# Fitting a β-sheet to the surface of YedF

How do you get a protein to hold on to a surface that water already suits quite well? The site here, on the sulfurtransferase-like selenium metabolism protein YedF from Eubacteriales Family XIII. Incertae Sedis, mixed acidic and polar groups with scattered hydrophobic side chains. Any polar group buried by a binder would give up water and need a partner in return.

Our binder was a 94-residue miniprotein that faced this site with a β-sheet. The structures and binding effects you will meet were all computed, so however reasonable they seem, they remain predictions.

Target sequence: MSETKKIAIMIAADVIGAGDEELGHNLMKSYIYSLTEADVKPETIMFLNKGVYLTTKNSPVLDLIKQLEADGVEILSCGACLDFYQLNDALEVGTVTNMYSNVEIMHEADNTIVIS

Starting binder: SERRARRVYRRVEEIAREEGLTLRAIFMRARERDGKYYVYASLIVEVDGEIREELERIVFDSVEEVKRFFELMEKLAKKYGVLIWLSDSGIFNQ

The two are predicted to dock like this:
Amino acid sequence: MSETKKIAIMIAADVIGAGDEELGHNLMKSYIYSLTEADVKPETIMFLNKGVYLTTKNSPVLDLIKQLEADGVEILSCGACLDFYQLNDALEVGTVTNMYSNVEIMHEADNTIVIS
Amino acid sequence: SERRARRVYRRVEEIAREEGLTLRAIFMRARERDGKYYVYASLIVEVDGEIREELERIVFDSVEEVKRFFELMEKLAKKYGVLIWLSDSGIFNQ
């Protein structure tokens, strides 16, 4: 039997890695850009904590994430996180999720990748 | 189940009427899976300056039940002046 591999990605920060913040932001931008060019796309990307700054107004990667959505990637942002950072009216791509839905998506996936 | 849907509805009313509690937002996302319709509800509640998330998962047998529940929760949110976000994941256009 042949099945399409389901990849779920959780992005829980607006940087990659604990270290220099400017480099961490640039690495995140490079990661998102590389996803737009990848032959194999994730089914879902979930943005949590400071990661919700990537899906909201003024994000430097907003156009890239919109391209991922247009290519069929489901883009989800944590509702509690949007509320905490006062970004409820600033979401510019995708729709809202919560932790219960996130857990089910992660458990249904064949691979789950966490970037935090 | 209709029981969990009533619990969420009543919880919104309880929070909206209780001094010391503030309902900050309602987030709901619906998904279809294997002929069942799941609504993941999140209530963002402030208790004495502390933010908490109350989560509920509701299973419905039809998209029409989901639509009615979404409409009910929208009316509640409007009645109490609470921010609400709804995502149907495209199931209402089936």

Each mutant was compared with the parent sequence, meaning the best design up to that point. Residues belong to the binder unless I assign them to the target.

## The sheet and the target's helix at D83

We began with R29Q, on the first strand. The arginine had formed a salt bridge with target E74, lain against target L76 and T97, and hydrogen-bonded to target S101. Predicted affinity rose, and this mutant became the parent sequence. Glutamine kept the contacts with target T97 and S101 and added a hydrogen bond to the backbone of target V96. Meanwhile R31 left target E108 for target E74 and I105, so the shorter residue probably let its neighbour take over the salt bridge.

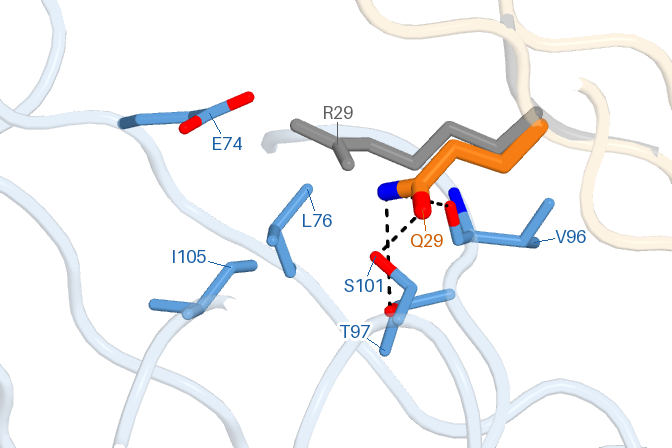
R29Q near target E74, V96, T97 and S101, with the old side chain in gray, the new one in orange and target residues in blue. Here and below, any dashes link polar atoms that lie close in one sampled model; the description keeps to bonds found in a majority of the models.

Next came I51W, on the third strand, where isoleucine had only grazed target D83. The mutant was predicted to bind more tightly, and we kept it. Tryptophan covered target A80 and F84 and hydrogen-bonded to target D83. An indole offers a broad hydrophobic face and an NH donor, which likely suited this mixed patch.

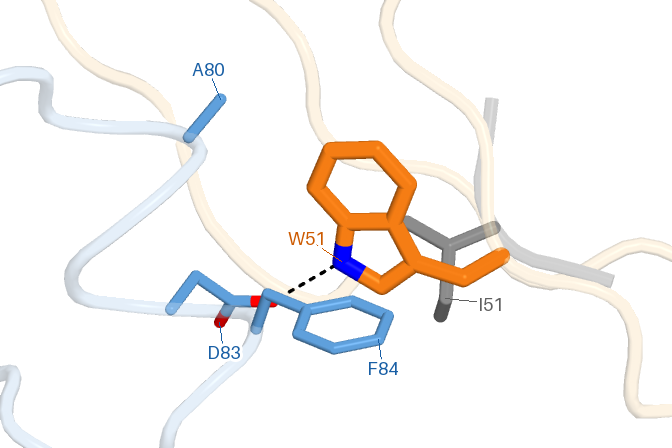
I51W beside target A80, D83 and F84.

R24Y, L55P and E56Y arrived together. R24 had paired with target D83, L55 had rested on target N98 and Y100, and E56 had hardly reached target Y100. Predicted affinity fell sharply. Y56 made a backbone hydrogen bond to target N98, but Y24 found no lasting partner and P55 retained only target Y100. The lost salt bridge and a proline within a strand were both plausible causes.

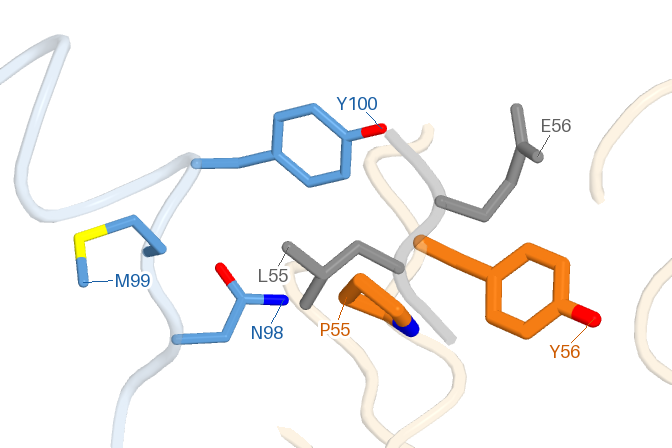
L55P and E56Y near target N98, M99 and Y100.

Then we had A25S, L83K and W85F. A25 had just brushed target D83, L83 had leaned on target N88, and W85 had covered target L91 and V96. Tighter binding was predicted, and all three changes went forward. S25 hydrogen-bonded to target D83, K83 formed a salt bridge with target D89, and F85 settled against target N88. Giving those carboxylates partners may have helped, though no change was isolated.

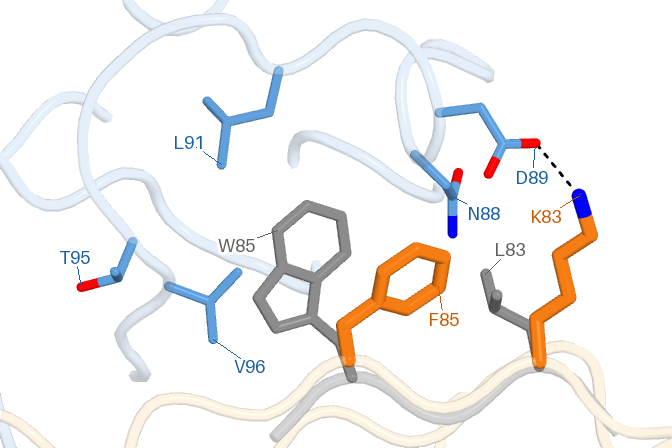
W85F and L83K among target N88, D89, L91 and V96.

## The first strand and its neighbours

F27H replaced a ring that lay across target G79, D83 and V96. Predicted affinity was essentially unchanged, so the parent sequence stayed. Histidine kept target G79 and hydrogen-bonded to target N88, perhaps making up for the packing it surrendered.

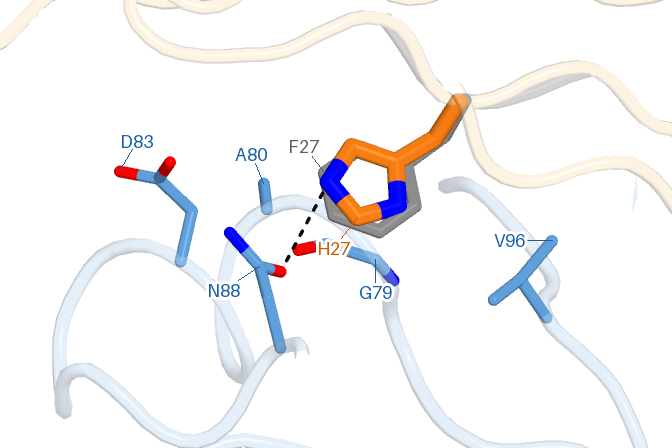
F27H near target G79, D83, N88 and V96.

The following mutant combined R33K, I44F and E53F. R33 had bridged to target E104 and E108, I44 had packed against target A80 and D83, and E53 against target A80. It was predicted to bind far more weakly. K33 held only target E104, F44 shifted to target F84, and F53 touched target A80 and F84. The lost bridge, or crowding by new rings near W51, could have been responsible.

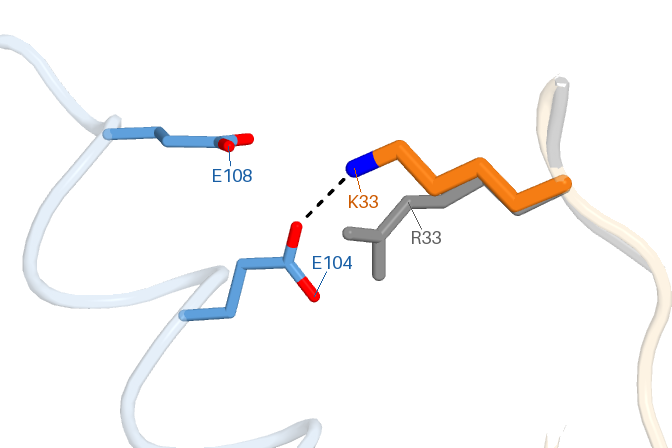
R33K with target E104 and E108, the old binder superimposed on the new pose.

R31E reversed the charge of the arginine that paired with target E74 and lay on target I105. Down went the predicted affinity. The glutamate lost both contacts and sat close to target E104, where like charges presumably repelled.

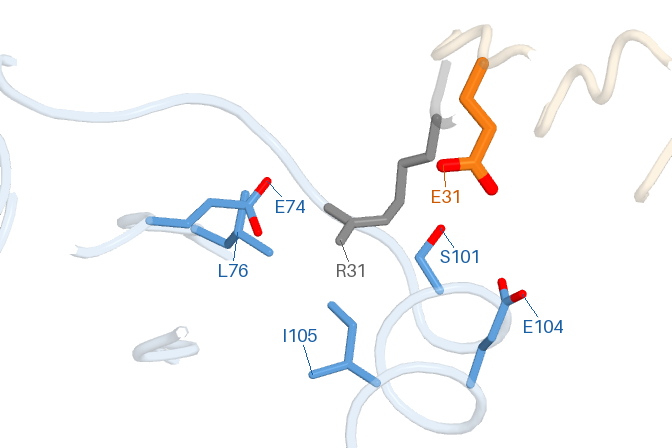
R31E among target E74, E104 and I105.

Now consider F27L, W51N and F85L. F27 had covered target G79, D83 and V96, W51 had engaged target A80, D83 and F84, and F85 had rested on target N88. The prediction was much weaker binding. L27 still touched target G79 and V96, and L85 moved to target V96. N51 kept the hydrogen bond to target D83 without the packing. Removing these rings together probably cost too much buried surface.

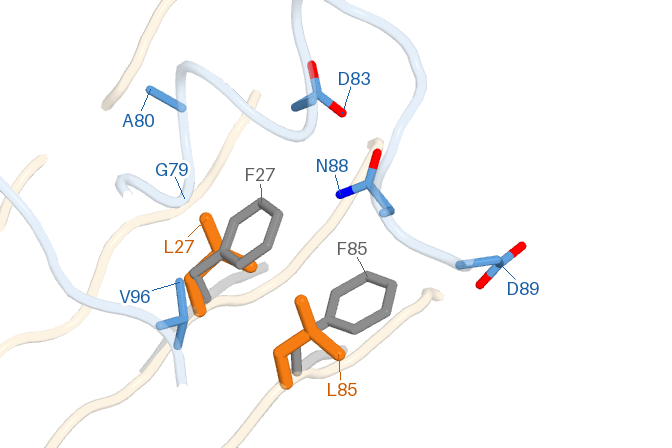
F27L and F85L near target G79, D83, N88 and V96.

## The loop at target D89 and the stretch around N98

K83R exchanged the lysine paired with target D89 for another positive residue. Predicted affinity held level, and lysine remained. Arginine made only glancing contact with target N88 and D89, suggesting that this salt bridge contributed little.

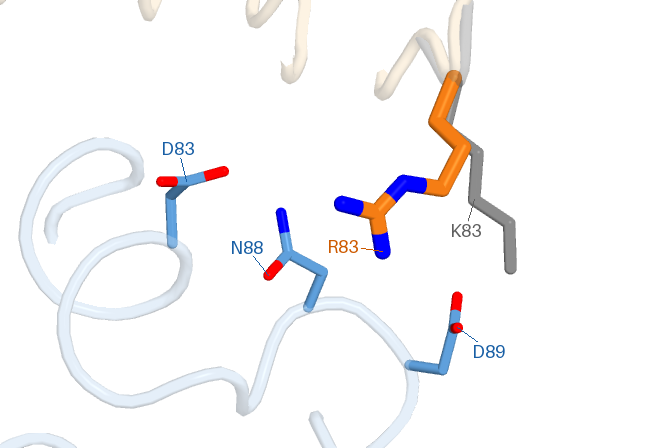
K83R beside target D83, N88 and D89.

A41I, E53M and L55Y came as a set. The backbone of A41 had hydrogen-bonded to target N98, E53 had touched target A80, and L55 had lain on target N98 and Y100. Predicted affinity dropped steeply. I41 lost the backbone bond, M53 stayed on target A80, and Y55 added target M99. Extra bulk may have disturbed the fit around target N98, but the cause was not isolated.

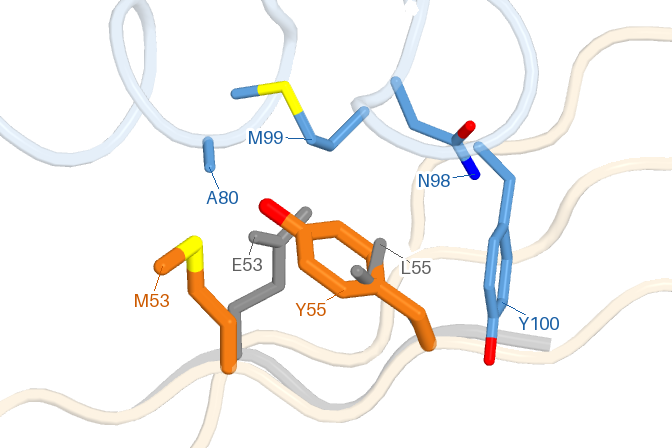
L55Y and E53M with target A80, N98, M99 and Y100.

With M28I, E53Q and S89Y, the old contacts were modest: M28 had skimmed target V96, E53 had packed on target A80, and S89 had barely met target E74. This mutant was predicted to bind more weakly. I28 and Q53 made little or no contact, while Y89 reached target L76 and the backbone of target V96. Q29 lost its own bond to that backbone, so tyrosine may have displaced an existing partner.

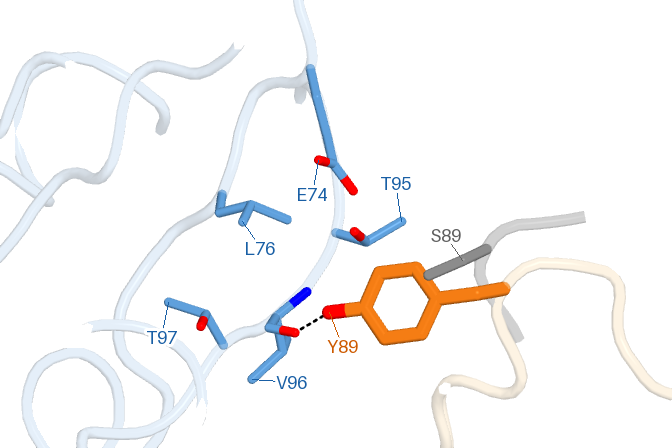
S89Y near target E74, L76 and V96.

## The patch at target G79 and the flanking contacts

F27Q took us back to the ring over target G79, D83 and V96. The result was a large fall in predicted affinity. Glutamine touched target G79 and hydrogen-bonded to its backbone and to target N88, yet lost target D83 and V96. Histidine had given up that same packing and been tolerated, which suggested that a flat ring mattered here.

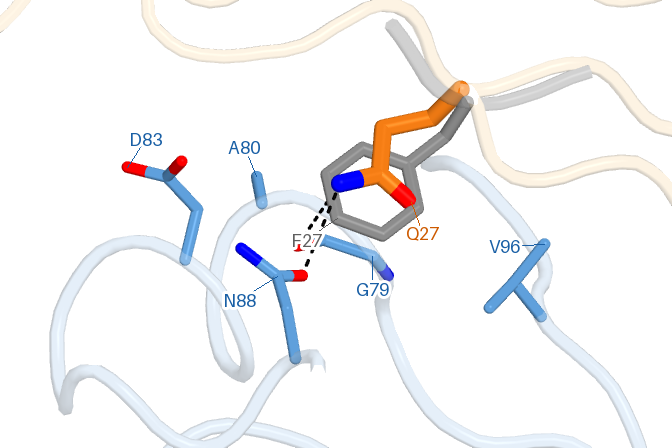
F27Q near target G79, D83, N88 and V96.

Then came F27Y, L55M and E56D. F27 and L55 had been lying on target G79, D83 and V96 and on target N98 and Y100, respectively, while E56 made only marginal contact. Predicted affinity rose, giving a new parent sequence. Y27 covered target G79, L82 and V96 and hydrogen-bonded to target N88. M55 added target M99, and D56 stayed marginal. A ring with a polar tip and a flexible hydrophobic chain may each have helped, but their effects could not be separated.

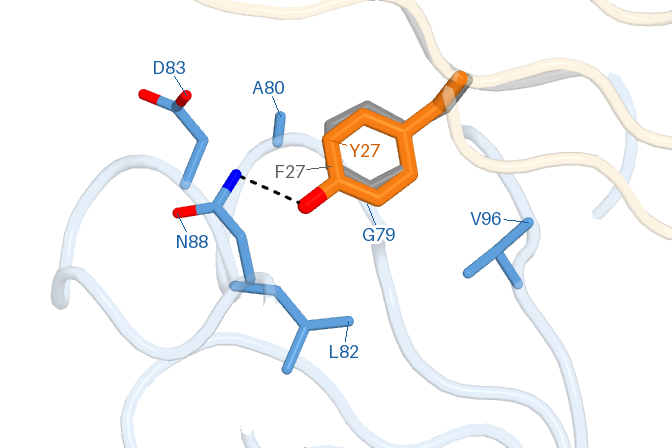
F27Y among target G79, L82, N88 and V96.

R31Q put a neutral amide in place of the arginine on target E74 and I105. Binding was predicted to weaken. Q31 hydrogen-bonded to target S101, while Q29 lost its bonds to target S101 and V96. Together with R31E, this pointed to a need for arginine's charge and reach.

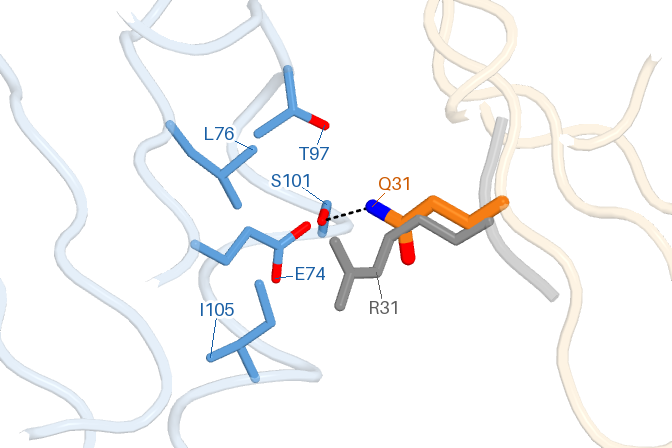
R31Q near target E74, S101 and I105.

Another mutant carried R24F, Y27H and E53Q. R24 had held both the side chain and backbone of target D83, Y27 had engaged target G79, L82, N88 and V96, and E53 had touched target A80. Predicted affinity fell a long way. F24 and Q53 scarcely reached the target, H27 kept only target G79 and V96, and W51 lost its hydrogen bond. Stripping partners from target D83 likely contributed.

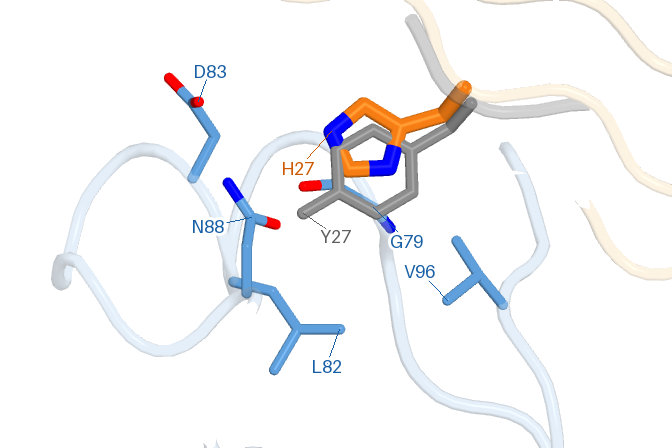
Y27H with target G79, L82, N88 and V96.

R24Y then appeared on its own, replacing that same partner of target D83. It was predicted to bind more weakly. Tyrosine hardly touched the aspartate, so the missing salt bridge and backbone hydrogen bond were the likely reason, consistent with the other mutants at this position.

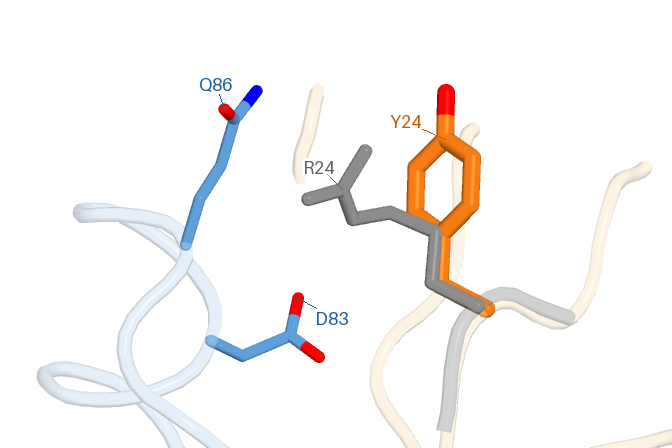
R24Y beside target D83 and Q86.

M55V altered the methionine spanning target N98, M99 and Y100. This single change brought a steep fall in predicted affinity. Valine reached only target Y100, as proline had, and was probably too short to cover the patch.

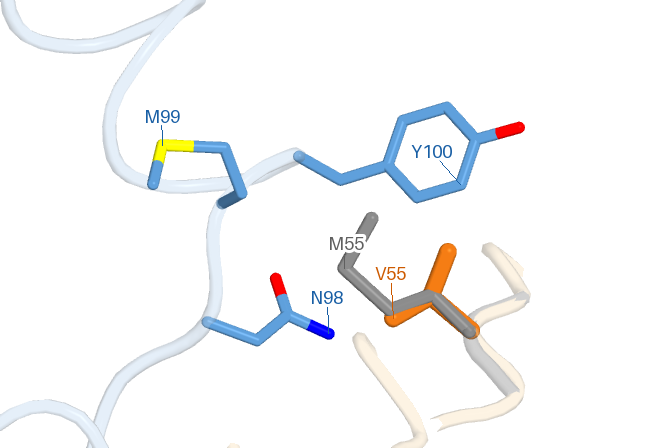
M55V near target N98, M99 and Y100.

## What this surface asked for

The best design overall carried A25S, F27Y, R29Q, I51W, L55M, E56D, L83K and W85F. It had a confidently modelled interface and was predicted to bind far more tightly than the starting binder.

Final binder: SERRARRVYRRVEEIAREEGLTLRSIYMQARERDGKYYVYASLIVEVDGEWREEMDRIVFDSVEEVKRFFELMEKLAKKYGVKIFLSDSGIFNQ

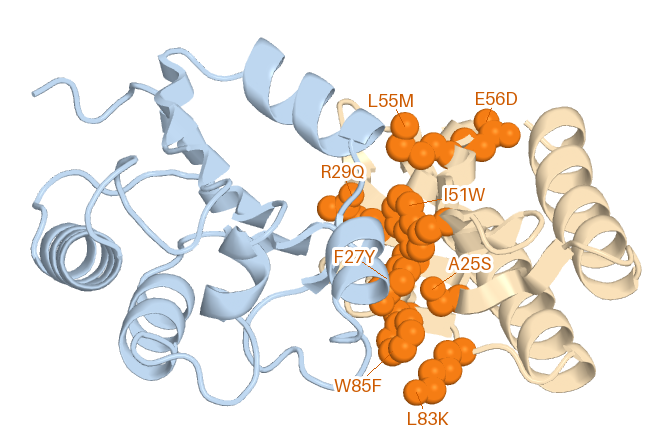
The final complex, with the target in pale blue, the binder in pale orange and side chains that differ from the start as orange spheres.

So what should you take away? The predictions favored arginines at 24 and 31, facing target D83 and E74, and glutamine at 29, bonding to the backbone of target V96. They favored a ring at 27 over target G79, tryptophan at 51 against target A80, D83 and F84, and leucine or methionine at 55 across target N98 and Y100. Y40, R33 and R57 also met target E104, and A41 and S42 held target N98, though none was changed alone. Position 83 accepted either lysine or arginine.

The predictions argued against removing the charge at 24 or 31, placing an acid near target E104, shortening residue 55, or trading the ring at 27 for an amide. On this surface, new hydrogen bonds seemed most useful when the packing and charge pairs around them survived.